A helical methionine juts out of this site, flanked by small hydrophobic residues, a loop and a few charged side chains. The target was a HEAT repeat domain-containing protein from Kitasatospora, and the binder was a 90-residue minibinder. Every structure and binding verdict here was computed, not measured.

Target sequence: MDSLRVVANRQAVGWIWPEQLPMAAADLLVDGHDSPALRELAGCSGREQSAELKWLWRRALDELGAAEPEQEDAERWALREVAARLVSGEIRSMGEVMAAVGGLESAEGEFVRVVGERCCDGCVEYWTPEQIRAWEAEARAAAAALVAEGR

Starting binder: SNAKDLSDEEFEERLDIFLDILSPFLTRFVREHEDGEEDEEDLEEAAEYARLLFRKIMGVEEDDFDDEYEALFLDAFEDTLREAREANRQ

Predicted structure:
């Protein structure tokens, strides 16, 4: 996937905070994406109003000939990204997975269902260590299946 | 695609991009402190951000940021800051 689309998806799902957009713009400039608004955004300190930073980002996308992703599409991309990081071992905590997936309102499918079997940390007190390990294994298997689908 | 992989032409292009971003950044910094209220802490914060920007654009990791890169950065920063201050003078 093109780096511009990756950054746009990350921005849409809130994985890039407005104050982080200037450095994301710098990264895109290094990757060969260039526009007047992108340069202006890269020169912001991150202390600007969130609305101003987001406005510059949208203008940069327009200048680069890209559209903001639909929220549902960005969330589907993000779900696959969480799954990939769980499979790769980049994410080792199921709490991290639950927090990330819980923020994706339009997320559906087996991976989402398995992650949601454990309703909260309080419910873990009623599971045996074997049940927890089985849940984690099931989640990793569902994540692997989701990653394989997207290839 | 770090700095060691750059041709001379690619290096100069990236440096030009950095300077084109740095100039308006420091112009805004100087304007925000035009009553002479800038202090060492504010300047250090601006320099820290500019240094991160420089490393990112030039493709230089923190561990690879040697004395030659530091000198280049400081020359660019100080020259640009001086120009911004001169432009802002009343």
């Amino acid at each position: 996937m093109d780096s511009l689309r990756v950054v746009a998806n990350r921005q849409a799902v809130g994985w890039i905070w407005p104050e982080q957009l200037p450095m994301a713009a710098a990264d895109l400039l290094v990757d060969g994406h260039d526009s007047p608004a992108l340069r202006e955004l890269a020169g912001c300190s991150g202390r600007e109003q969130s609305a101003e930073l987001k406005w510059l980002w949208r203008r940069a996308l327009d200048e680069l000939g890209a559209a903001e992703p639909e929220q549902e599409d960005a969330e589907r991309w993000a779900l696959r990204e969480v799954a990939a990081r769980l499979v790769s071992g980049e994410i080792r905590s199921m709490g991290e997975v639950m927090a990330a997936v819980g923020g994706l309102e339009s997320a559906e499918g087996e991976f989402v269902r398995v992650v949601g079997e454990r309703c909260c940390d309080g419910c873990v007190e009623y599971w045996t260590p074997e049940q927890i390990r089985a849940w984690e294994a099931e989640a990793r298997a569902a994540a692997a299946a989701l990653v394989a689908e997207g290839r | 695609s770090n700095a060691k992989d750059l041709s001379d032409e690619e290096f100069e292009e990236r440096l030009d991009i950095f300077l084109d971003i740095l100039s308006p950044f420091l112009t805004r910094f100087v304007r925000e402190h035009e009553d002479g209220e800038e202090d060492e802490e504010d300047l250090e914060e601006a320099a820290e951000y500019a240094r991160l920007l420089f490393r990112k654009i030039m493709g230089v990791e923190e561990d690879d940021f040697d004395d030659e890169y530091e000198a280049l950065f400081l020359d660019a920063f100080e020259d640009t800051l001086r120009e911004a201050r001169e432009a802002n003078r009343q």

On the starting binder's first helix, Asp20 paired with target Arg39, while Ile21 and Phe25 covered target Leu29, Ala42 and Gly43. On its second helix, Tyr49, Leu52, Leu53 and Lys56 surrounded that methionine, target Met23.

The first variant changed tyrosine 49 to histidine. The tyrosine had touched target Met23, Cys44 and Ser45 and hydrogen-bonded to the Cys44 backbone. For predicted binding, the mutation was beneficial, and this became the current lead. His49 kept the Met23 and Ser45 contacts and added none, so the contacts did not explain the gain.

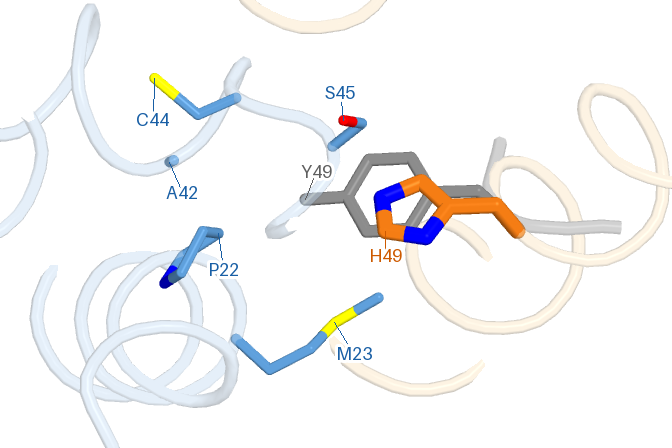
Tyrosine 49 (gray) to histidine (orange), with target Pro22, Met23, Ala42, Cys44 and Ser45 in blue. Throughout, dashed lines are the polar contacts of just the one model drawn; some don't hold up in repeat predictions, and the text doesn't count them.

Next came isoleucine 21 to threonine, phenylalanine 25 to glutamate and lysine 56 to tryptophan. Ile21 had rested on target Leu29 and Ala42, Phe25 on Gly43 and Ser45, and Lys56 on Met23 while pairing with Asp27. With these mutations, the binder was predicted to rank far below the current lead. No reliable placement emerged. Losing hydrophobic cover and a salt bridge together probably hurt, though no single mutation could be blamed.

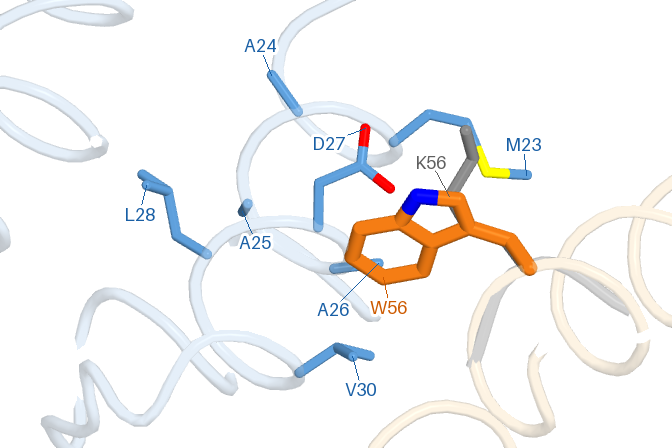
Lysine 56 to tryptophan, laid onto the earlier pose, near target Met23, Ala26, Asp27 and Val30.

Leucine 52 to phenylalanine enlarged a second-helix residue lying against target Met23. Where this mutation was made, modelled affinity slipped. Phe52 found no stable contact, and binder His49 and Leu53 also came off Met23, suggesting that the rigid ring fitted poorly around the methionine.

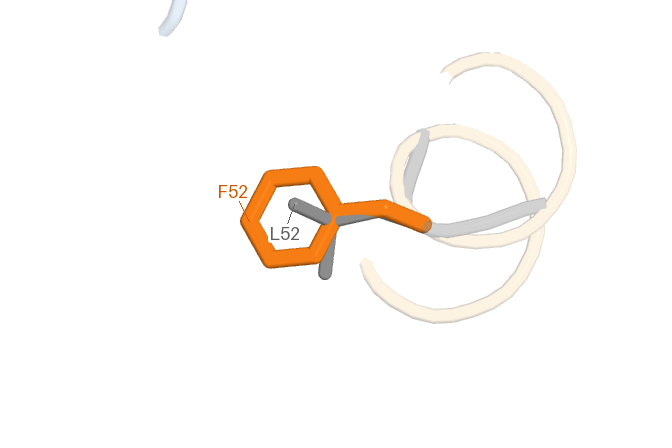
Leucine 52 to phenylalanine, with the old binder laid onto the new pose.

Leucine 53 to isoleucine altered the neighbor, which also touched target Met23. Following this mutation, the binder was expected to bind less tightly. Ile53 only grazed target Met23, Ala42 and Gly43, and binder His49 lost its Met23 contact. Branching close to the backbone probably gave the wrong shape despite similar hydrophobicity.

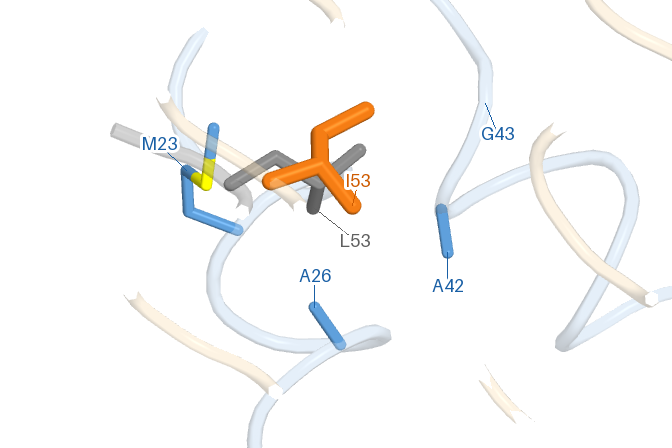
Leucine 53 to isoleucine, with target Met23, Ala26, Ala42 and Gly43.

Another variant combined arginine 14 to methionine, arginine 28 to histidine and lysine 56 to asparagine. On the first helix, Arg14 had brushed target Val30 and Arg28 had paired with target Glu48 and Glu52, while Lys56 had held target Met23 and Asp27. The modelled complex showed severely impaired binding and had no dependable arrangement. Removing positive charges, including those facing acidic partners, was a plausible cause.

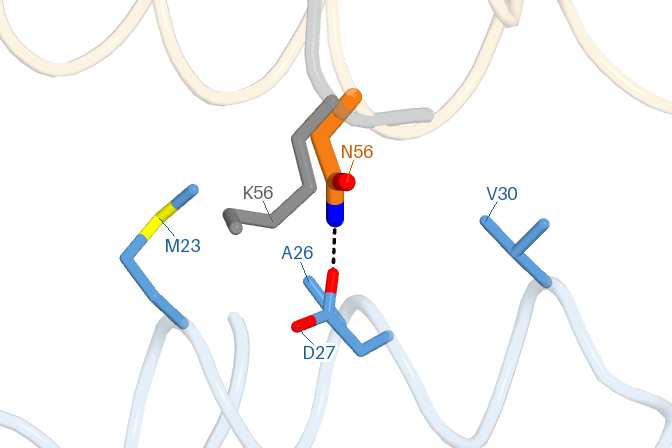
Lysine 56 to asparagine, with target Met23, Ala26, Asp27 and Val30.

Histidine 49 to glutamine came with arginine 51 to asparagine, both on the second helix. His49 had touched target Met23 and Ser45, whereas Arg51 had no regular partner. For computed binding, the pair was detrimental. Gln49 kept only Ser45, Asn51 stayed out of contact, and binder Phe25 and Leu53 lost their packing. A ring at 49 may have supported this region better, but the mutations were not separated.

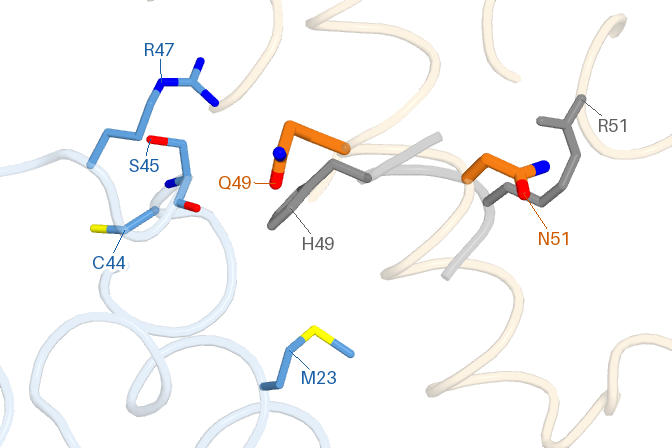
Histidine 49 to glutamine and arginine 51 to asparagine, with target Met23, Cys44, Ser45 and Arg47.

Isoleucine 57 to methionine replaced a second-helix contact with target Val30. With it, the binder ranked above the current lead in predicted binding, and the mutation was kept. Met57 reached target Ala26, Leu29 and Val30, probably because a longer, flexible chain could lie along that hydrophobic stretch. Binder Arg14 also settled onto target Val30, and Ile17 and Ile21 onto target Arg39, although Ile21 and Leu53 loosened from target Leu29 and Met23, respectively.

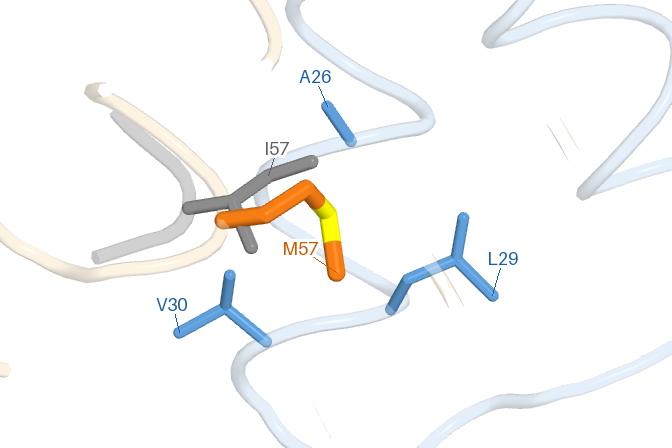
Isoleucine 57 to methionine, with target Ala26, Leu29 and Val30.

Leucine 53 to methionine changed a residue that by then only skimmed target Met23, Ala26 and Ala42. Predicted affinity was roughly preserved, and leucine stayed. Met53 pressed against those residues more fully, but binder Ile21 left target Arg39 and His49 lost a hydrogen bond it had acquired to the target Cys44 backbone. Gains and losses may have cancelled.

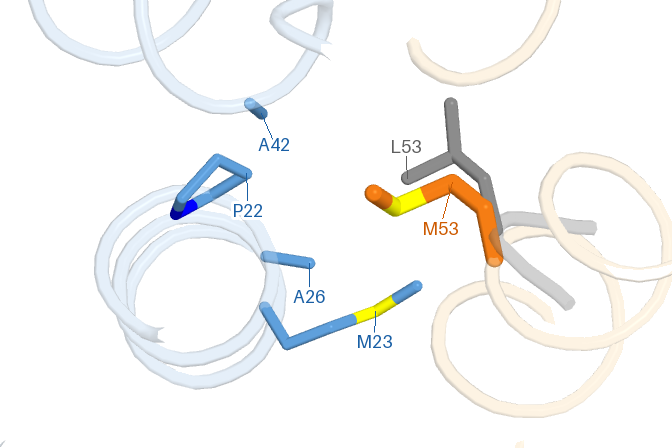
Leucine 53 to methionine, with target Pro22, Met23, Ala26 and Ala42.

Isoleucine 21 to glutamate changed the side chain resting on target Arg39 and Ala42. Following this mutation, the binder was expected to bind far less tightly. It could not be placed with confidence. Despite the nearby arginine, this spot apparently called for nonpolar packing, and burying a carboxylate is costly.

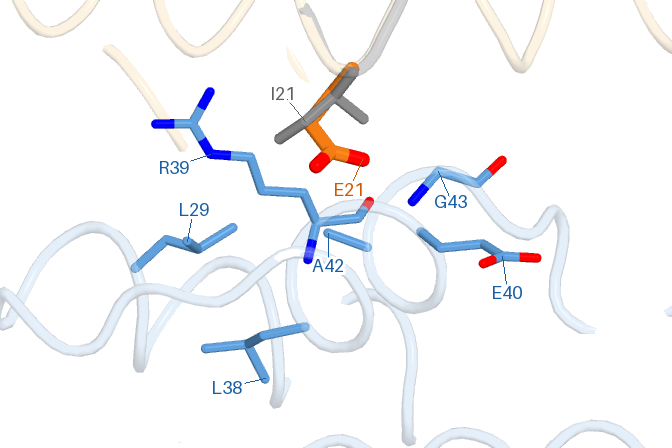
Isoleucine 21 to glutamate, laid onto the earlier pose, near target Leu29, Arg39 and Ala42.

Arginine 14 to aspartate replaced a residue leaning on target Val30. The complex showed greatly impaired binding in the prediction. Asp14 made no lasting contact. It was probably too short to reach Val30, and its negative charge may have suited this acidic target poorly.

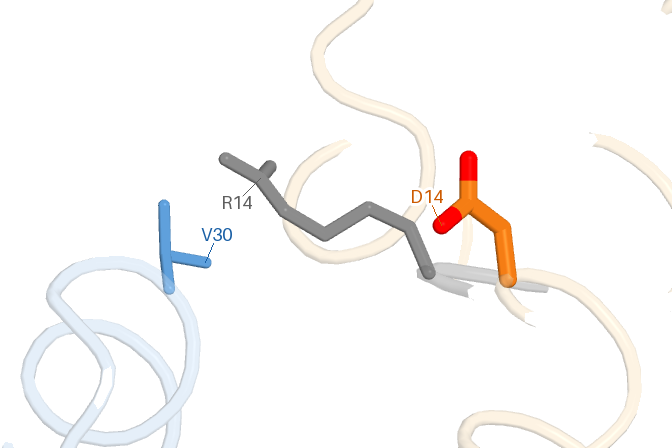
Arginine 14 to aspartate, with target Val30.

Glutamate 45 to lysine reversed a second-helix charge that had paired with target Arg47. For predicted binding, the mutation was about neutral, and it was not kept. Lys45 hardly reached Arg47, which suggested that the salt bridge had contributed little.

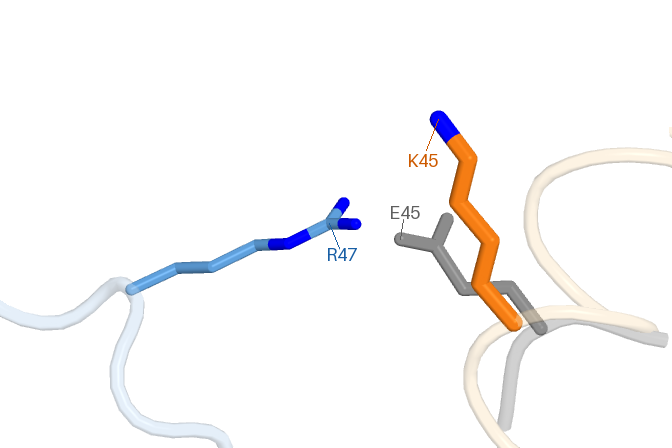
Glutamate 45 to lysine, with target Arg47.

Proline 24 to asparagine was paired with histidine 49 to tyrosine. Pro24, in the first helix, had no consistent contact, while His49 had touched target Met23 and Ser45 and bonded to the Cys44 backbone. With both, the binder was predicted to outrank the current lead, and both were carried forward. Asn24 brushed target Arg39, Glu40 and Gly43, and Tyr49 lay on Met23. Binder Ile17 and Ile21 gained target Leu29, and Arg28 traded a bond to the target Gly43 backbone for a salt bridge with Glu40. Removing proline may have regularized the helix, especially as tyrosine had earlier trailed histidine, but that mutation was never tested alone.

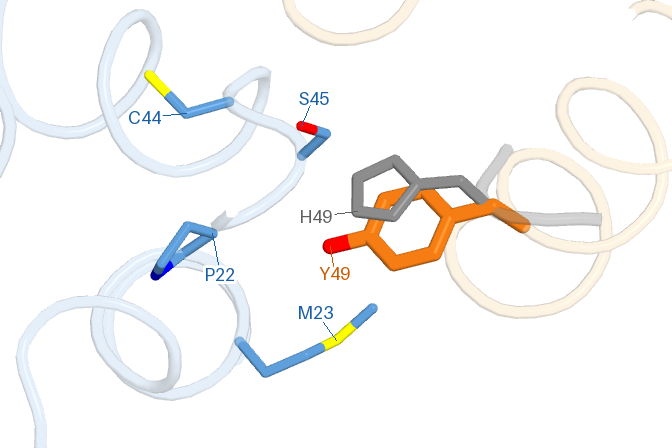
Histidine 49 to tyrosine, with target Pro22, Met23, Cys44 and Ser45.

Methionine 57 to isoleucine restored the starting residue where methionine had spanned target Ala26, Leu29 and Val30. Computed affinity held about level, and methionine stayed. Ile57 touched only Ala26, so methionine's earlier advantage apparently depended on the surrounding sequence.

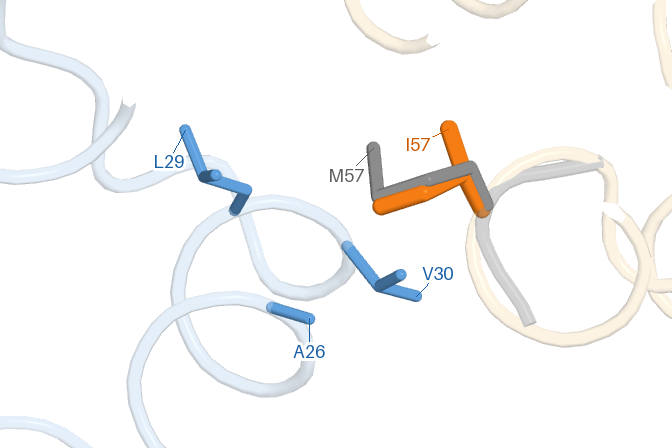
Methionine 57 to isoleucine, with target Ala26, Leu29 and Val30.

A first-helix variant combined glutamate 13 to arginine, leucine 15 to phenylalanine and phenylalanine 25 to threonine. Only Phe25 had steadily touched the target, at Gly43 and Ser45. Following these mutations, the binder was expected to bind more tightly, and it became the current lead. Arg13 hydrogen-bonded to the backbone of target Leu29 and Val30, Phe15 had no stable partner, and Thr25 just grazed Gly43. Binder Ile21 lost target Leu29, and Arg28 lost target Glu40 and Cys44. Arginine suits the exposed carbonyls at a helix end, which may have outweighed those losses, though the credit belonged to the set.

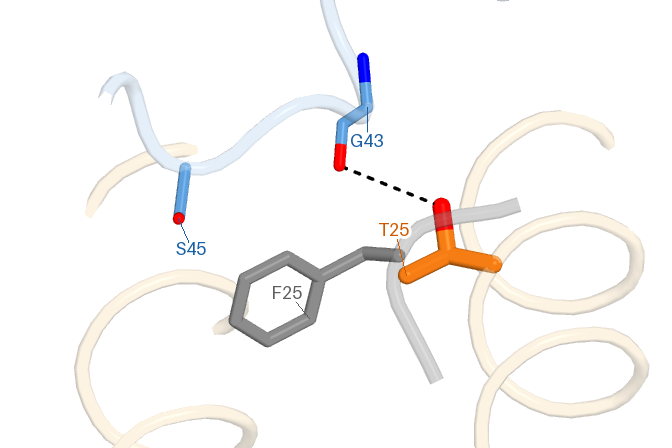
Phenylalanine 25 to threonine, with target Gly43 and Ser45.

Arginine 31 to glutamate changed a first-helix residue with no persistent target contact. The modelled complex showed essentially unchanged binding, and arginine stayed. Glu31 found no partner either, presumably because it lay outside the interface.

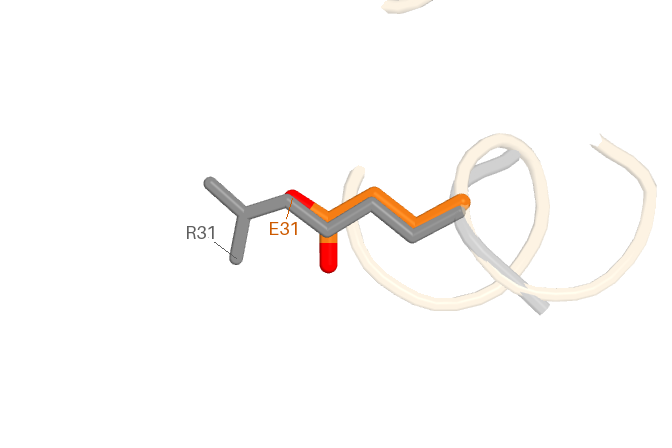
Arginine 31 to glutamate, with no target residue close enough to draw.

Glutamate 45 to leucine revisited the salt bridge with target Arg47. For predicted binding, this was roughly neutral, so glutamate remained. Leu45 lay against Arg47 instead, again suggesting that charge mattered little there.

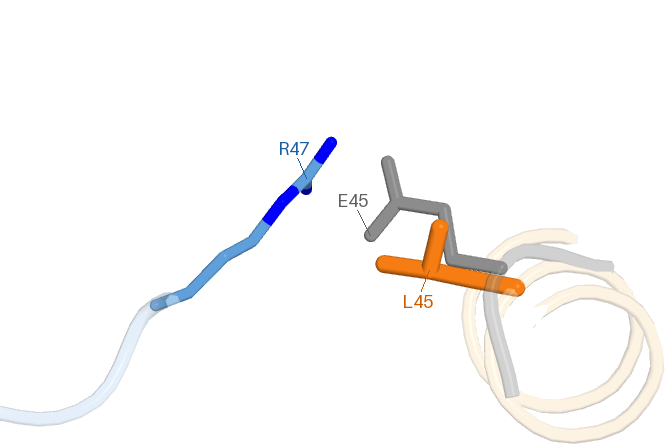
Glutamate 45 to leucine, with target Arg47.

The best design overall carried glutamate 13 to arginine, leucine 15 to phenylalanine, proline 24 to asparagine, phenylalanine 25 to threonine and isoleucine 57 to methionine, with position 49 back at tyrosine. Its predicted binding was far better than the start's, and its interface was modelled with confidence.

Final binder: SNAKDLSDEEFERRFDIFLDILSNTLTRFVREHEDGEEDEEDLEEAAEYARLLFRKMMGVEEDDFDDEYEALFLDAFEDTLREAREANRQ

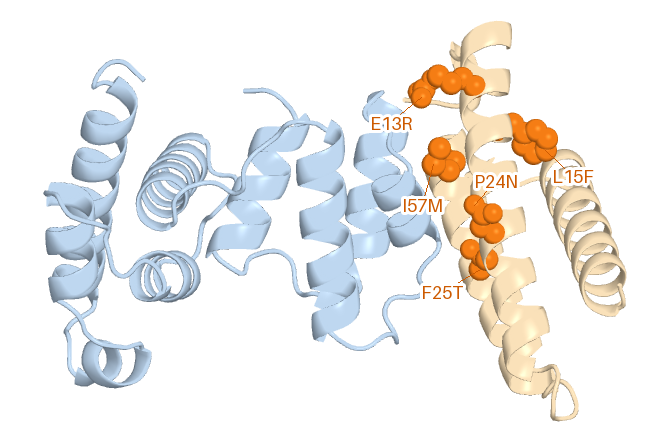
The final complex, with the target pale blue, the binder pale orange and side chains that differ from the start as orange spheres.

The predictions favored a close fit around target Met23: a ring at binder position 49, leucine at 52, leucine or methionine at 53, and Lys56 reaching target Asp27. Methionine at 57 covered target Ala26, Leu29 and Val30, though isoleucine matched it in a later background. On the first helix, they favored hydrophobic Ile21 against target Arg39 and Ala42, and the long Arg14 against Val30. The best design also used Ile17 and Asp20 at target Arg39, Arg13 at the target backbone and no proline at 24, none of them tested alone. Binder positions 31 and 45 were tolerant. The changes to avoid, by these predictions, were acidic residues at 14 or 21, phenylalanine at 52, isoleucine at 53, and combinations that stripped away Lys56 along with other interface residues.